# Tuning a helical minibinder against an AA1-like domain

The starting design is a 63-residue minibinder that lays its second helix across the strands of its target, an AA1-like domain-containing protein from Leotiomycetes.

Target: MRLSIFSALAIFSTAVFAYPAAEASPLQARTNGWAIKNFTRSSTSPSSPVTYTLILDTYGTLTNCTIVDTANPSWYHAWYDLPCNKDAPYHLSWGWDYPGDFTVLTVESFPATGASMKAFFGYDHPNAKLPGTVYYPDQGYNTPQ

Starting design: MSEEEELKIVKEFAERTKELMKEAKENGKDSDKAYEQEEAIFRVRFPKLQEKYRDEFFKLVNQ

The predicted pose of the binder on its target:
């Protein structure tokens, strides 16, 4: 069966980017949860920084996030609790299940009022797509908020 | 999957979590954030096991 009965949260994923009016659609801008769109992870070598870019969709509000991880070596480096950008109240974490070659991007909100919330987005074999590949499909997460 | 096999997976996650939390503390980082991220990975990778063994995982990490 599915999630808790109080609020019907559904996994909602869109392949449409909610920007320029020609590409934006009211249906794609409406989600019942959080989504990661246009997630790109790029690096030129295992010793170079990895740049993570994505669009975070929280119930239809879009936020651009950029993380640059300067670790060396970089391609298997985990990082925790970094701000999405300088203004938005979201922090991100990127962790690994190394035996499974699997990662989780965690998004945590810090609203001015109300409780922090989290969503978790899994990516399988993320280095198979470096350098500079957009991860498809976009991922949705219905958080118990 | 047998309960023995399930518990082996849970124990492996718990031991890794303990190691990452220790590393975080030694590097002046927030070990609670490392715990939360490893629990998130466990939840995503093995959702039924994470639900079934949540209390056991917590106990093992704190041993």
């Amino acid at each position: 069966m599915r999630l808790s009965i109080f609020s019907a949260l559904a996994i909602f994923s869109t392949a449409v980017f909610a920007y320029p009016a020609a590409e934006a659609s009211p249906l794609q801008a409406r989600t019942n949860g959080w989504a990661i769109k246009n997630f790109t992870r790029s690096s030129t070598s295992p010793s170079s920084p990895v740049t993570y870019t994505l669009i975070l969709d929280t119930y239809g509000t879009l936020t651009n996030c950029t993380i640059v991880d300067t670790a060396n070596p970089s391609w298997y480096h985990a990082w925790y609790d970094l701000p999405c950008n300088k203004d938005a109240p979201y922090h991100l974490s990127w962790g690994w299940d190394y035996p499974g070659d699997f990662t989780v991007l965690t998004v945590e909100s810090f609203p001015a009022t109300g409780a922090s919330m989290k969503a978790f987005f899994g990516y399988d074999h993320p280095n198979a797509k470096l350098p500079g590949t957009v991860y498809y499909p976009d991922q949705g997460y219905n958080t118990p908020q | 999957m047998s309960e023995e096999e399930e518990l082996k997976i849970v124990k492996e996650f718990a031991e890794r979590t303990k190691e990452l939390m220790k590393e975080a503390k030694e590097n002046g980082k927030d070990s609670d954030k490392a715990y939360e991220q490893e629990e998130a990975i466990f939840r995503v990778r093995f959702p039924k096991l994470q639900e079934k063994y949540r209390d056991e995982f917590f106990k093992l990490v704190n041993q």

Along that helix, binder K33, E36 and R45 form salt bridges with target E108, K118 and D97, respectively. Binder Q37 hydrogen-bonds to the sheet, while A40, I41, R43 and V44 lie against a surface that includes target F102, V104 and F120.

Every structure and binding outcome here is a computational prediction, not an observation. Each candidate makes one change to the incumbent, the best design so far.

## K33→E

Problem: What is K33→E likely to do to binding?

Solution: The prediction is that it diminishes it. Binder K33 rests on target D81 and pairs with E108. The candidate has no reliable pose, but reversing the charge presumably turns that attraction into repulsion.

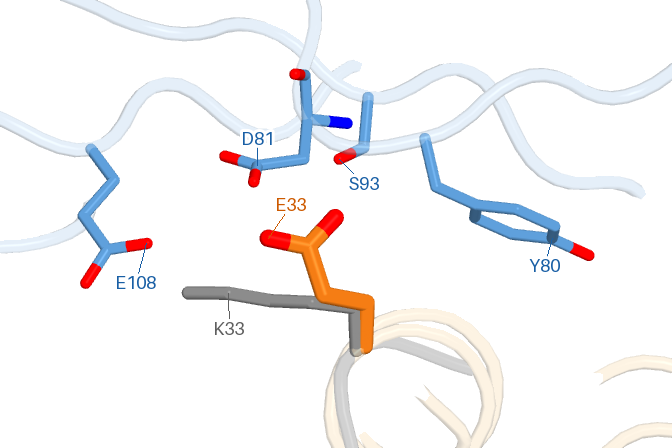
K33→E overlaid on the earlier pose near target Y80, D81 and E108, with the old side chain gray, the new one orange and target residues blue. Only one of the repeated predictions is pictured each time, with dashes for its possible hydrogen bonds; only those that persist from model to model count as bonds in the text.

## R45→L

Problem: How does R45→L affect the favourability of binding?

Solution: Predicted favourability goes down. Binder R45 pairs with target D97 and lies against F102. Leucine might suit the ring but cannot form a salt bridge, and no dependable pose emerges.

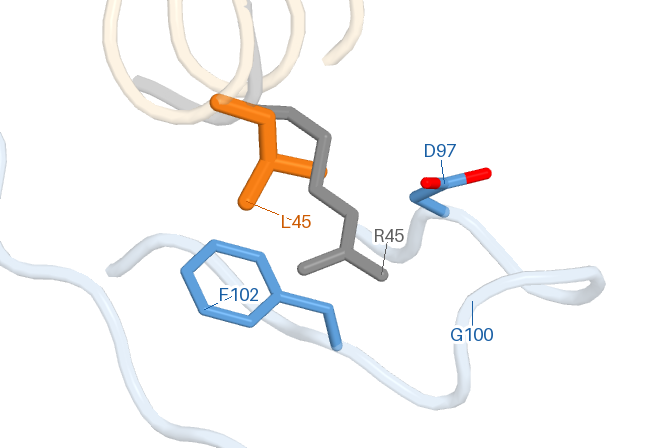
R45→L overlaid on the earlier pose, beside target D97 and F102.

## R16→K

Problem: Would R16→K make the binder lose grip?

Solution: Yes, its modelled grip loosens. Binder R16, on the first helix, only grazes target Y98 and P99. Lysine keeps the charge, yet the placement becomes uncertain, which such light contacts do not explain.

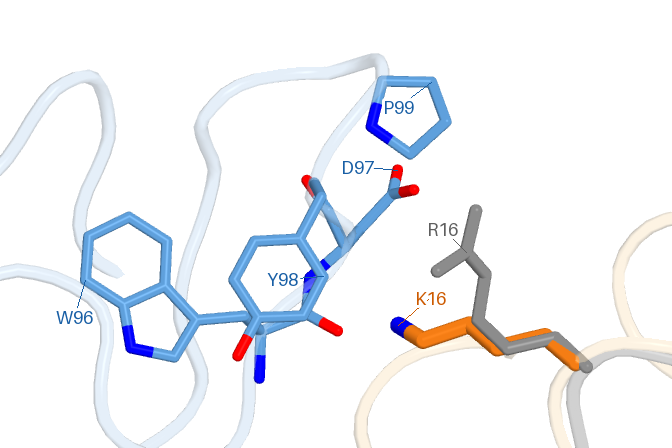
R16→K overlaid on the earlier pose, near target Y98 and P99.

## L20→I

Problem: Does L20→I compromise binding relative to the incumbent?

Solution: No, it is predicted to roughly match it. Either side chain, on the first helix, just brushes target Y80. The pose shifts and binder R16 gains a hydrogen bond to the target's W96 backbone, but the incumbent stays.

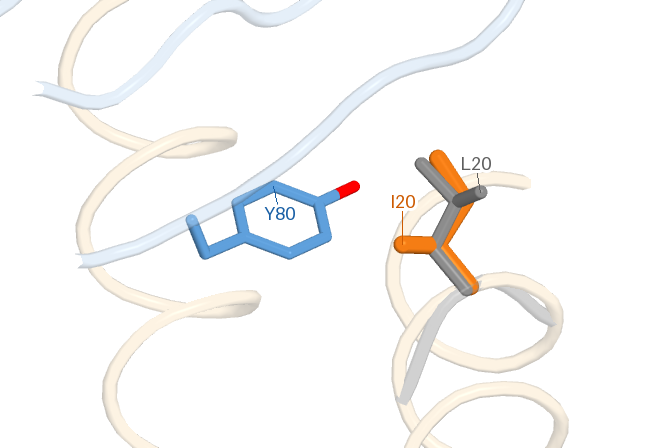
L20→I near target Y80, with the old binder overlaid on the new pose.

## Q37→L

Problem: What should we expect from Q37→L?

Solution: Weaker predicted binding. Binder Q37 sits against target Y80, S93 and G95, hydrogen-bonding to T106 and the V104 backbone. Leucine's side chain cannot make these bonds, which may be why its pose is unresolved.

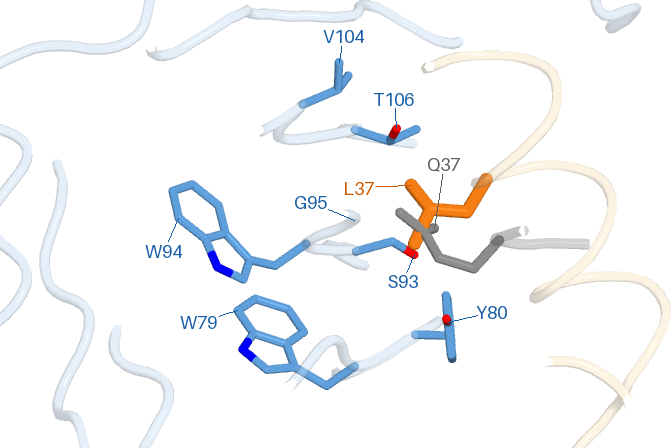
R45 aside, this view shows Q37→L among target Y80, S93, G95, V104 and T106.

## R45→Q

Problem: Does R45→Q make binding more or less favourable?

Solution: Less, by the prediction, and the binder cannot be placed with confidence. Glutamine is polar but shorter and neutral, so polarity alone seems a poor substitute for the salt bridge to target D97.

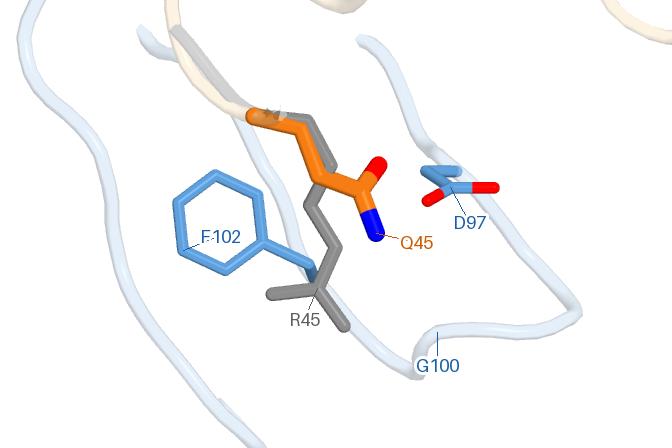
R45→Q overlaid on the earlier pose, beside target D97 and F102.

## K33→A

Problem: Would a K33→A candidate lose its hold?

Solution: Yes, its computed hold weakens, and its pose is doubtful. Alanine adds no repelling charge, so simply losing lysine's contacts with target D81 and E108 appears costly in this design.

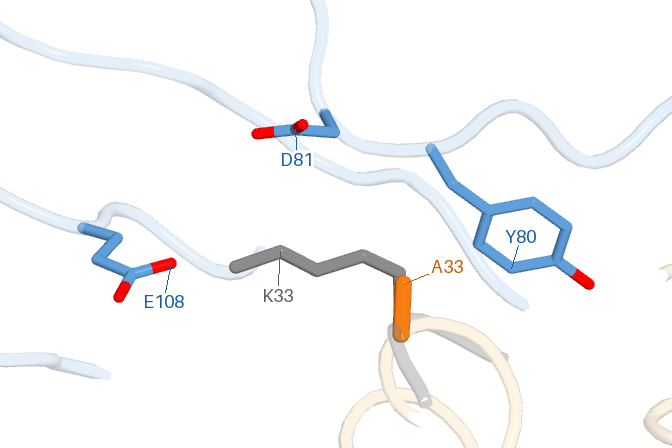
K33→A overlaid on the earlier pose, near target D81 and E108.

## R45→E

Problem: Does R45→E compromise binding?

Solution: Yes, the prediction falls below the incumbent's. No trustworthy pose results, but glutamate would set a negative charge beside target D97, where arginine supplies a positive one.

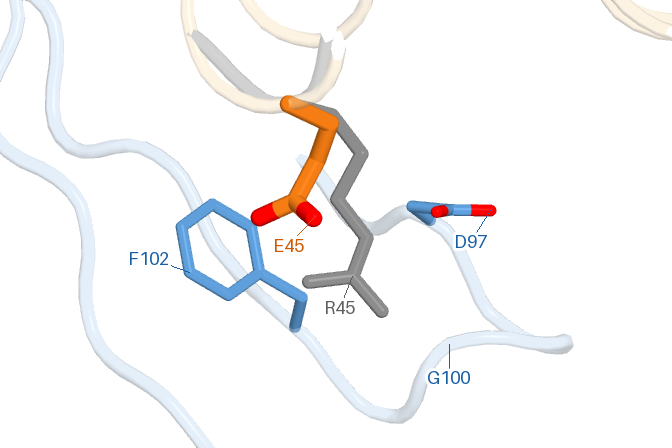
R45→E overlaid on the earlier pose, beside target D97 and F102.

## Q37→E

Problem: What is Q37→E likely to do?

Solution: Likely nothing much to predicted binding, so the incumbent stays. In a shifted pose, glutamate still lies against target Y80, S93 and G95 and bonds to T106, while its backbone partner switches from V104 to G95. Similar length and polarity seem to preserve the fit.

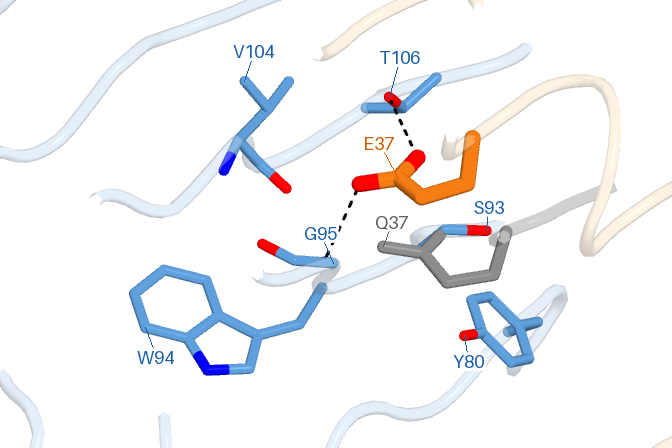
Q37→E among target Y80, S93, G95, V104 and T106.

## R16→Q

Problem: How does the favourability of binding respond to R16→Q?

Solution: It rises greatly in the prediction, and this candidate becomes the incumbent. Where arginine skimmed the target, glutamine nestles against D97 and hydrogen-bonds to it and to the Y98 backbone. The compact amide apparently fits here better than either long cation.

The pose shifts too, bringing binder L20 onto target Y98. Binder K33 loses its salt bridge to target E108, binder E36 leaves that like charge behind, and binder I41 comes off target D97.

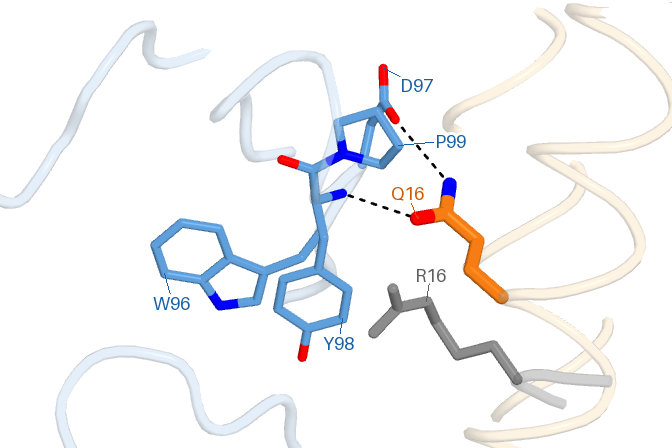
R16→Q beside target D97, Y98 and P99.

## R45→H

Problem: Would R45→H loosen the grip?

Solution: Yes, the modelled grip is far looser, with no credible pose. Histidine is short and mostly uncharged, so it probably cannot both cover target F102 and pair with D97 as arginine does.

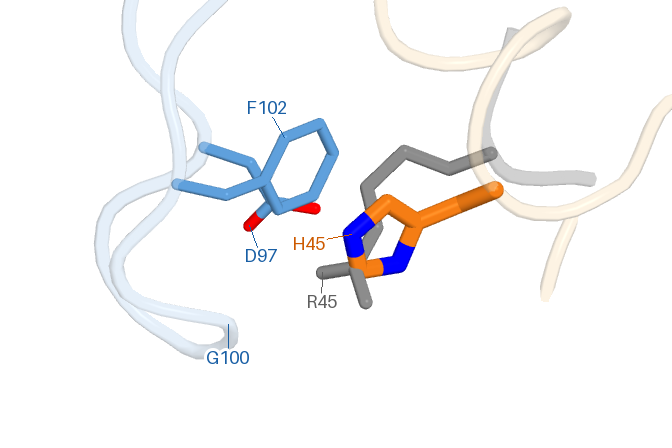
R45→H beside target D97 and F102.

## K33→D

Problem: Does K33→D compromise binding relative to the incumbent?

Solution: No, it is a predicted improvement and is carried forward. Lysine now lies against target Y80 and D81; aspartate keeps the Y80 contact but sits near D81's like charge. These contacts do not explain the gain. Unlike the earlier changes here, though, this one has no salt bridge to target E108 to lose, which may make lysine dispensable.

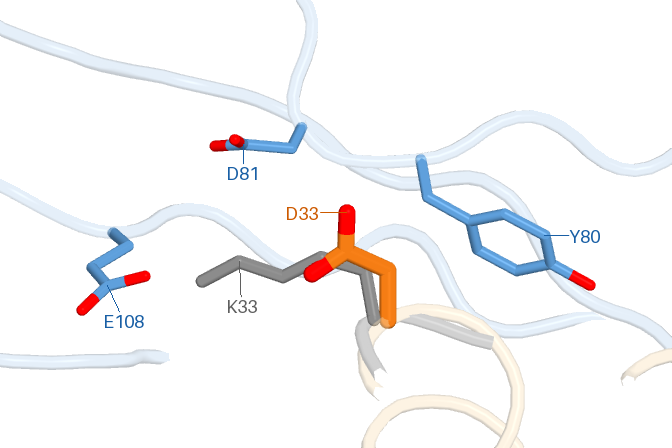
K33→D near target Y80, D81 and E108.

## E38→Q

Problem: What is E38→Q expected to do to binding?

Solution: It is expected to diminish it. Binder E38, on the second helix, lightly touches target G95 and W96, whereas glutamine hydrogen-bonds to the W96 backbone. That added bond leaves the decline unexplained.

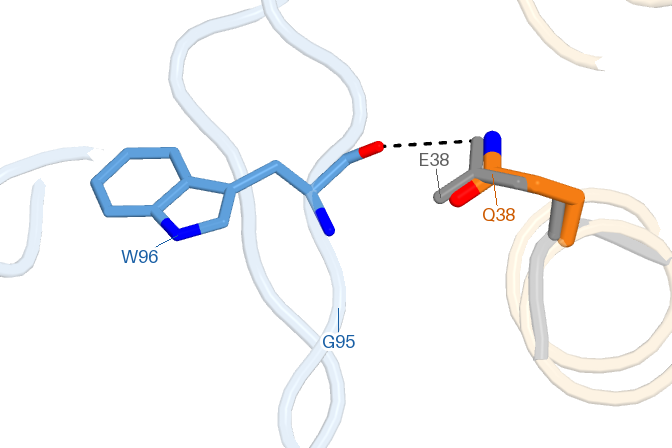
E38→Q beside target G95 and W96.

## A40→W

Problem: How is the favourability of binding affected by A40→W?

Solution: It drops sharply in the model. Binder A40 sits directly against target F120. Tryptophan probably has too little room there, and the candidate finds no convincing placement.

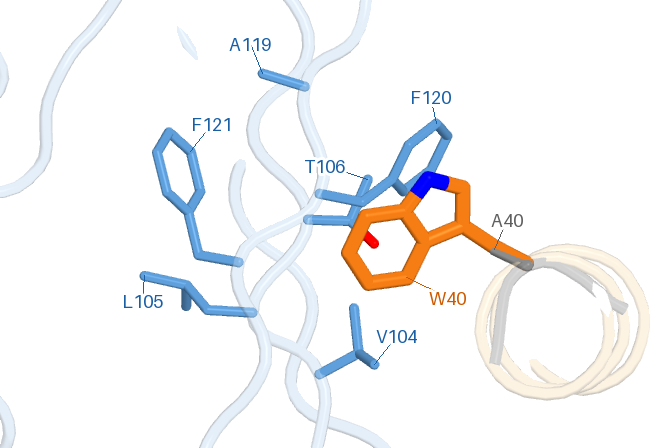
A40→W overlaid on the earlier pose, near target V104, T106 and F120.

## I41→V

Problem: Would the binder lose grip with I41→V?

Solution: No, its predicted grip tightens, giving a new incumbent. Valine keeps isoleucine's contacts with target G95, W96 and V104 and adds D97. Binder Q37 reaches target W94, and binder Q16 and E38 both bond to the W96 backbone, although Q16 lets go of target D97. The smaller side chain may let the helix settle closer.

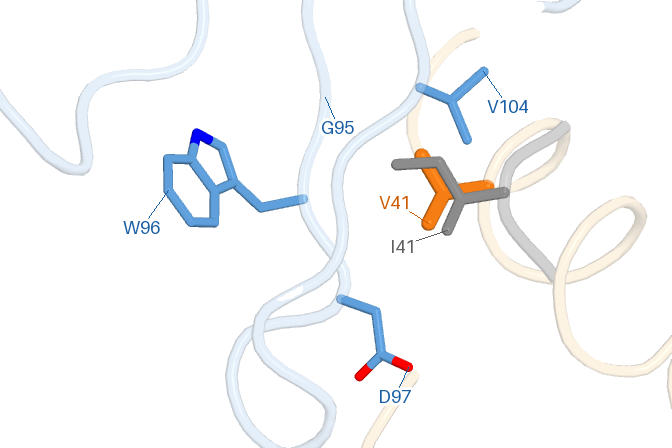
I41→V against target G95, W96, D97 and V104.

## E38→K

Problem: Does E38→K compromise binding?

Solution: Yes, severely, according to the prediction. Glutamate's bond to the target's W96 backbone gives way to a lysine salt bridge with D97, in a different pose. The new pairing apparently cannot repay the loss of the established fit.

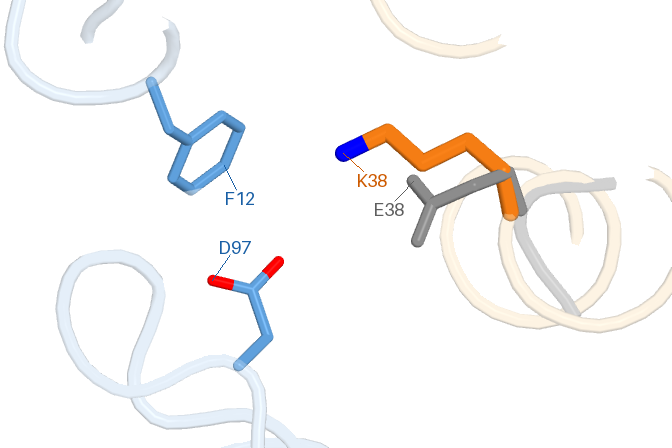
E38→K with target F12 and D97, the old binder overlaid on the new pose.

## F13→E

Problem: What is F13→E likely to do?

Solution: Weaken binding, the model suggests. Binder F13, on the first helix, rests on target D97, and glutamate brings a like charge beside it. Repulsion and the missing ring plausibly outweigh the contacts regained between binder Q16 and target D97 and between binder V44 and target F102.

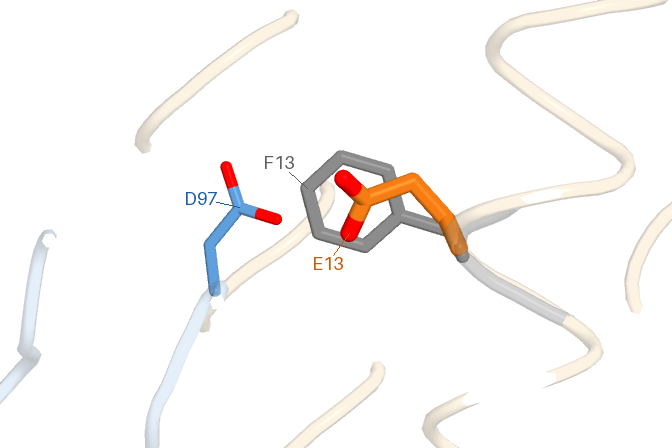
F13→E near target D97, with the old binder overlaid on the new pose.

## Q37→N

Problem: What happens to the favourability of binding with Q37→N?

Solution: The computed favourability falls a long way. Asparagine retains target Y80, S93 and the T106 bond, but loses W94, G95 and the V104 backbone bond, probably because it is too short. The pose shifts, giving binder D33, E38 and V44 new contacts while binder R45 no longer lies snugly against target D97.

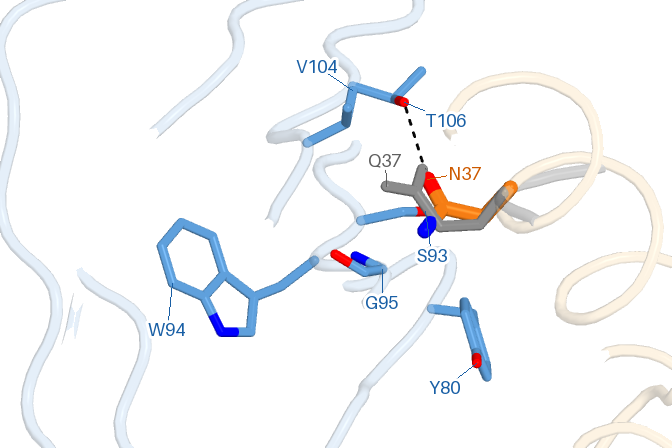
Q37→N among target Y80, W94, G95, V104 and T106, with the old binder overlaid on the new pose.

## The resulting design

The best design carries R16→Q, K33→D and I41→V. It is predicted to bind far better than the start, with a confidently modelled interface.

Final design: MSEEEELKIVKEFAEQTKELMKEAKENGKDSDDAYEQEEAVFRVRFPKLQEKYRDEFFKLVNQ

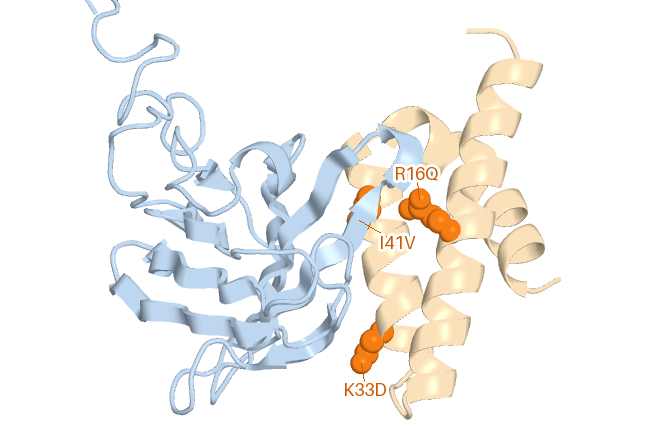
The final complex, with the target pale blue, the binder pale orange and side chains that differ from the start as orange spheres.

## What this target wants

The predictions favour polar side chains that reach the target's backbone. Binder position 37 wants glutamine's length and hydrogen bonding, reaching target V104 and T106; glutamate is tolerated, while leucine and asparagine fare worse. Glutamine at binder position 16 engages the backbone of target W96 and Y98, and is preferred to arginine or lysine. Binder position 38 does best as glutamate, also bonding to target W96.

Around target D97, the predictions favour arginine at binder position 45 over every replacement tried, and phenylalanine over an acid at position 13. Against the sheet they favour small nonpolar side chains: alanine at binder position 40, facing target F120, and valine at 41, over target G95 and V104. Binder position 33 depends on context, preferring lysine while it pairs with target E108 and aspartate in the shifted pose.

Avoid bulk against target F120, new acids beside target D97, and the assumption that an extra hydrogen bond or salt bridge must improve predicted binding.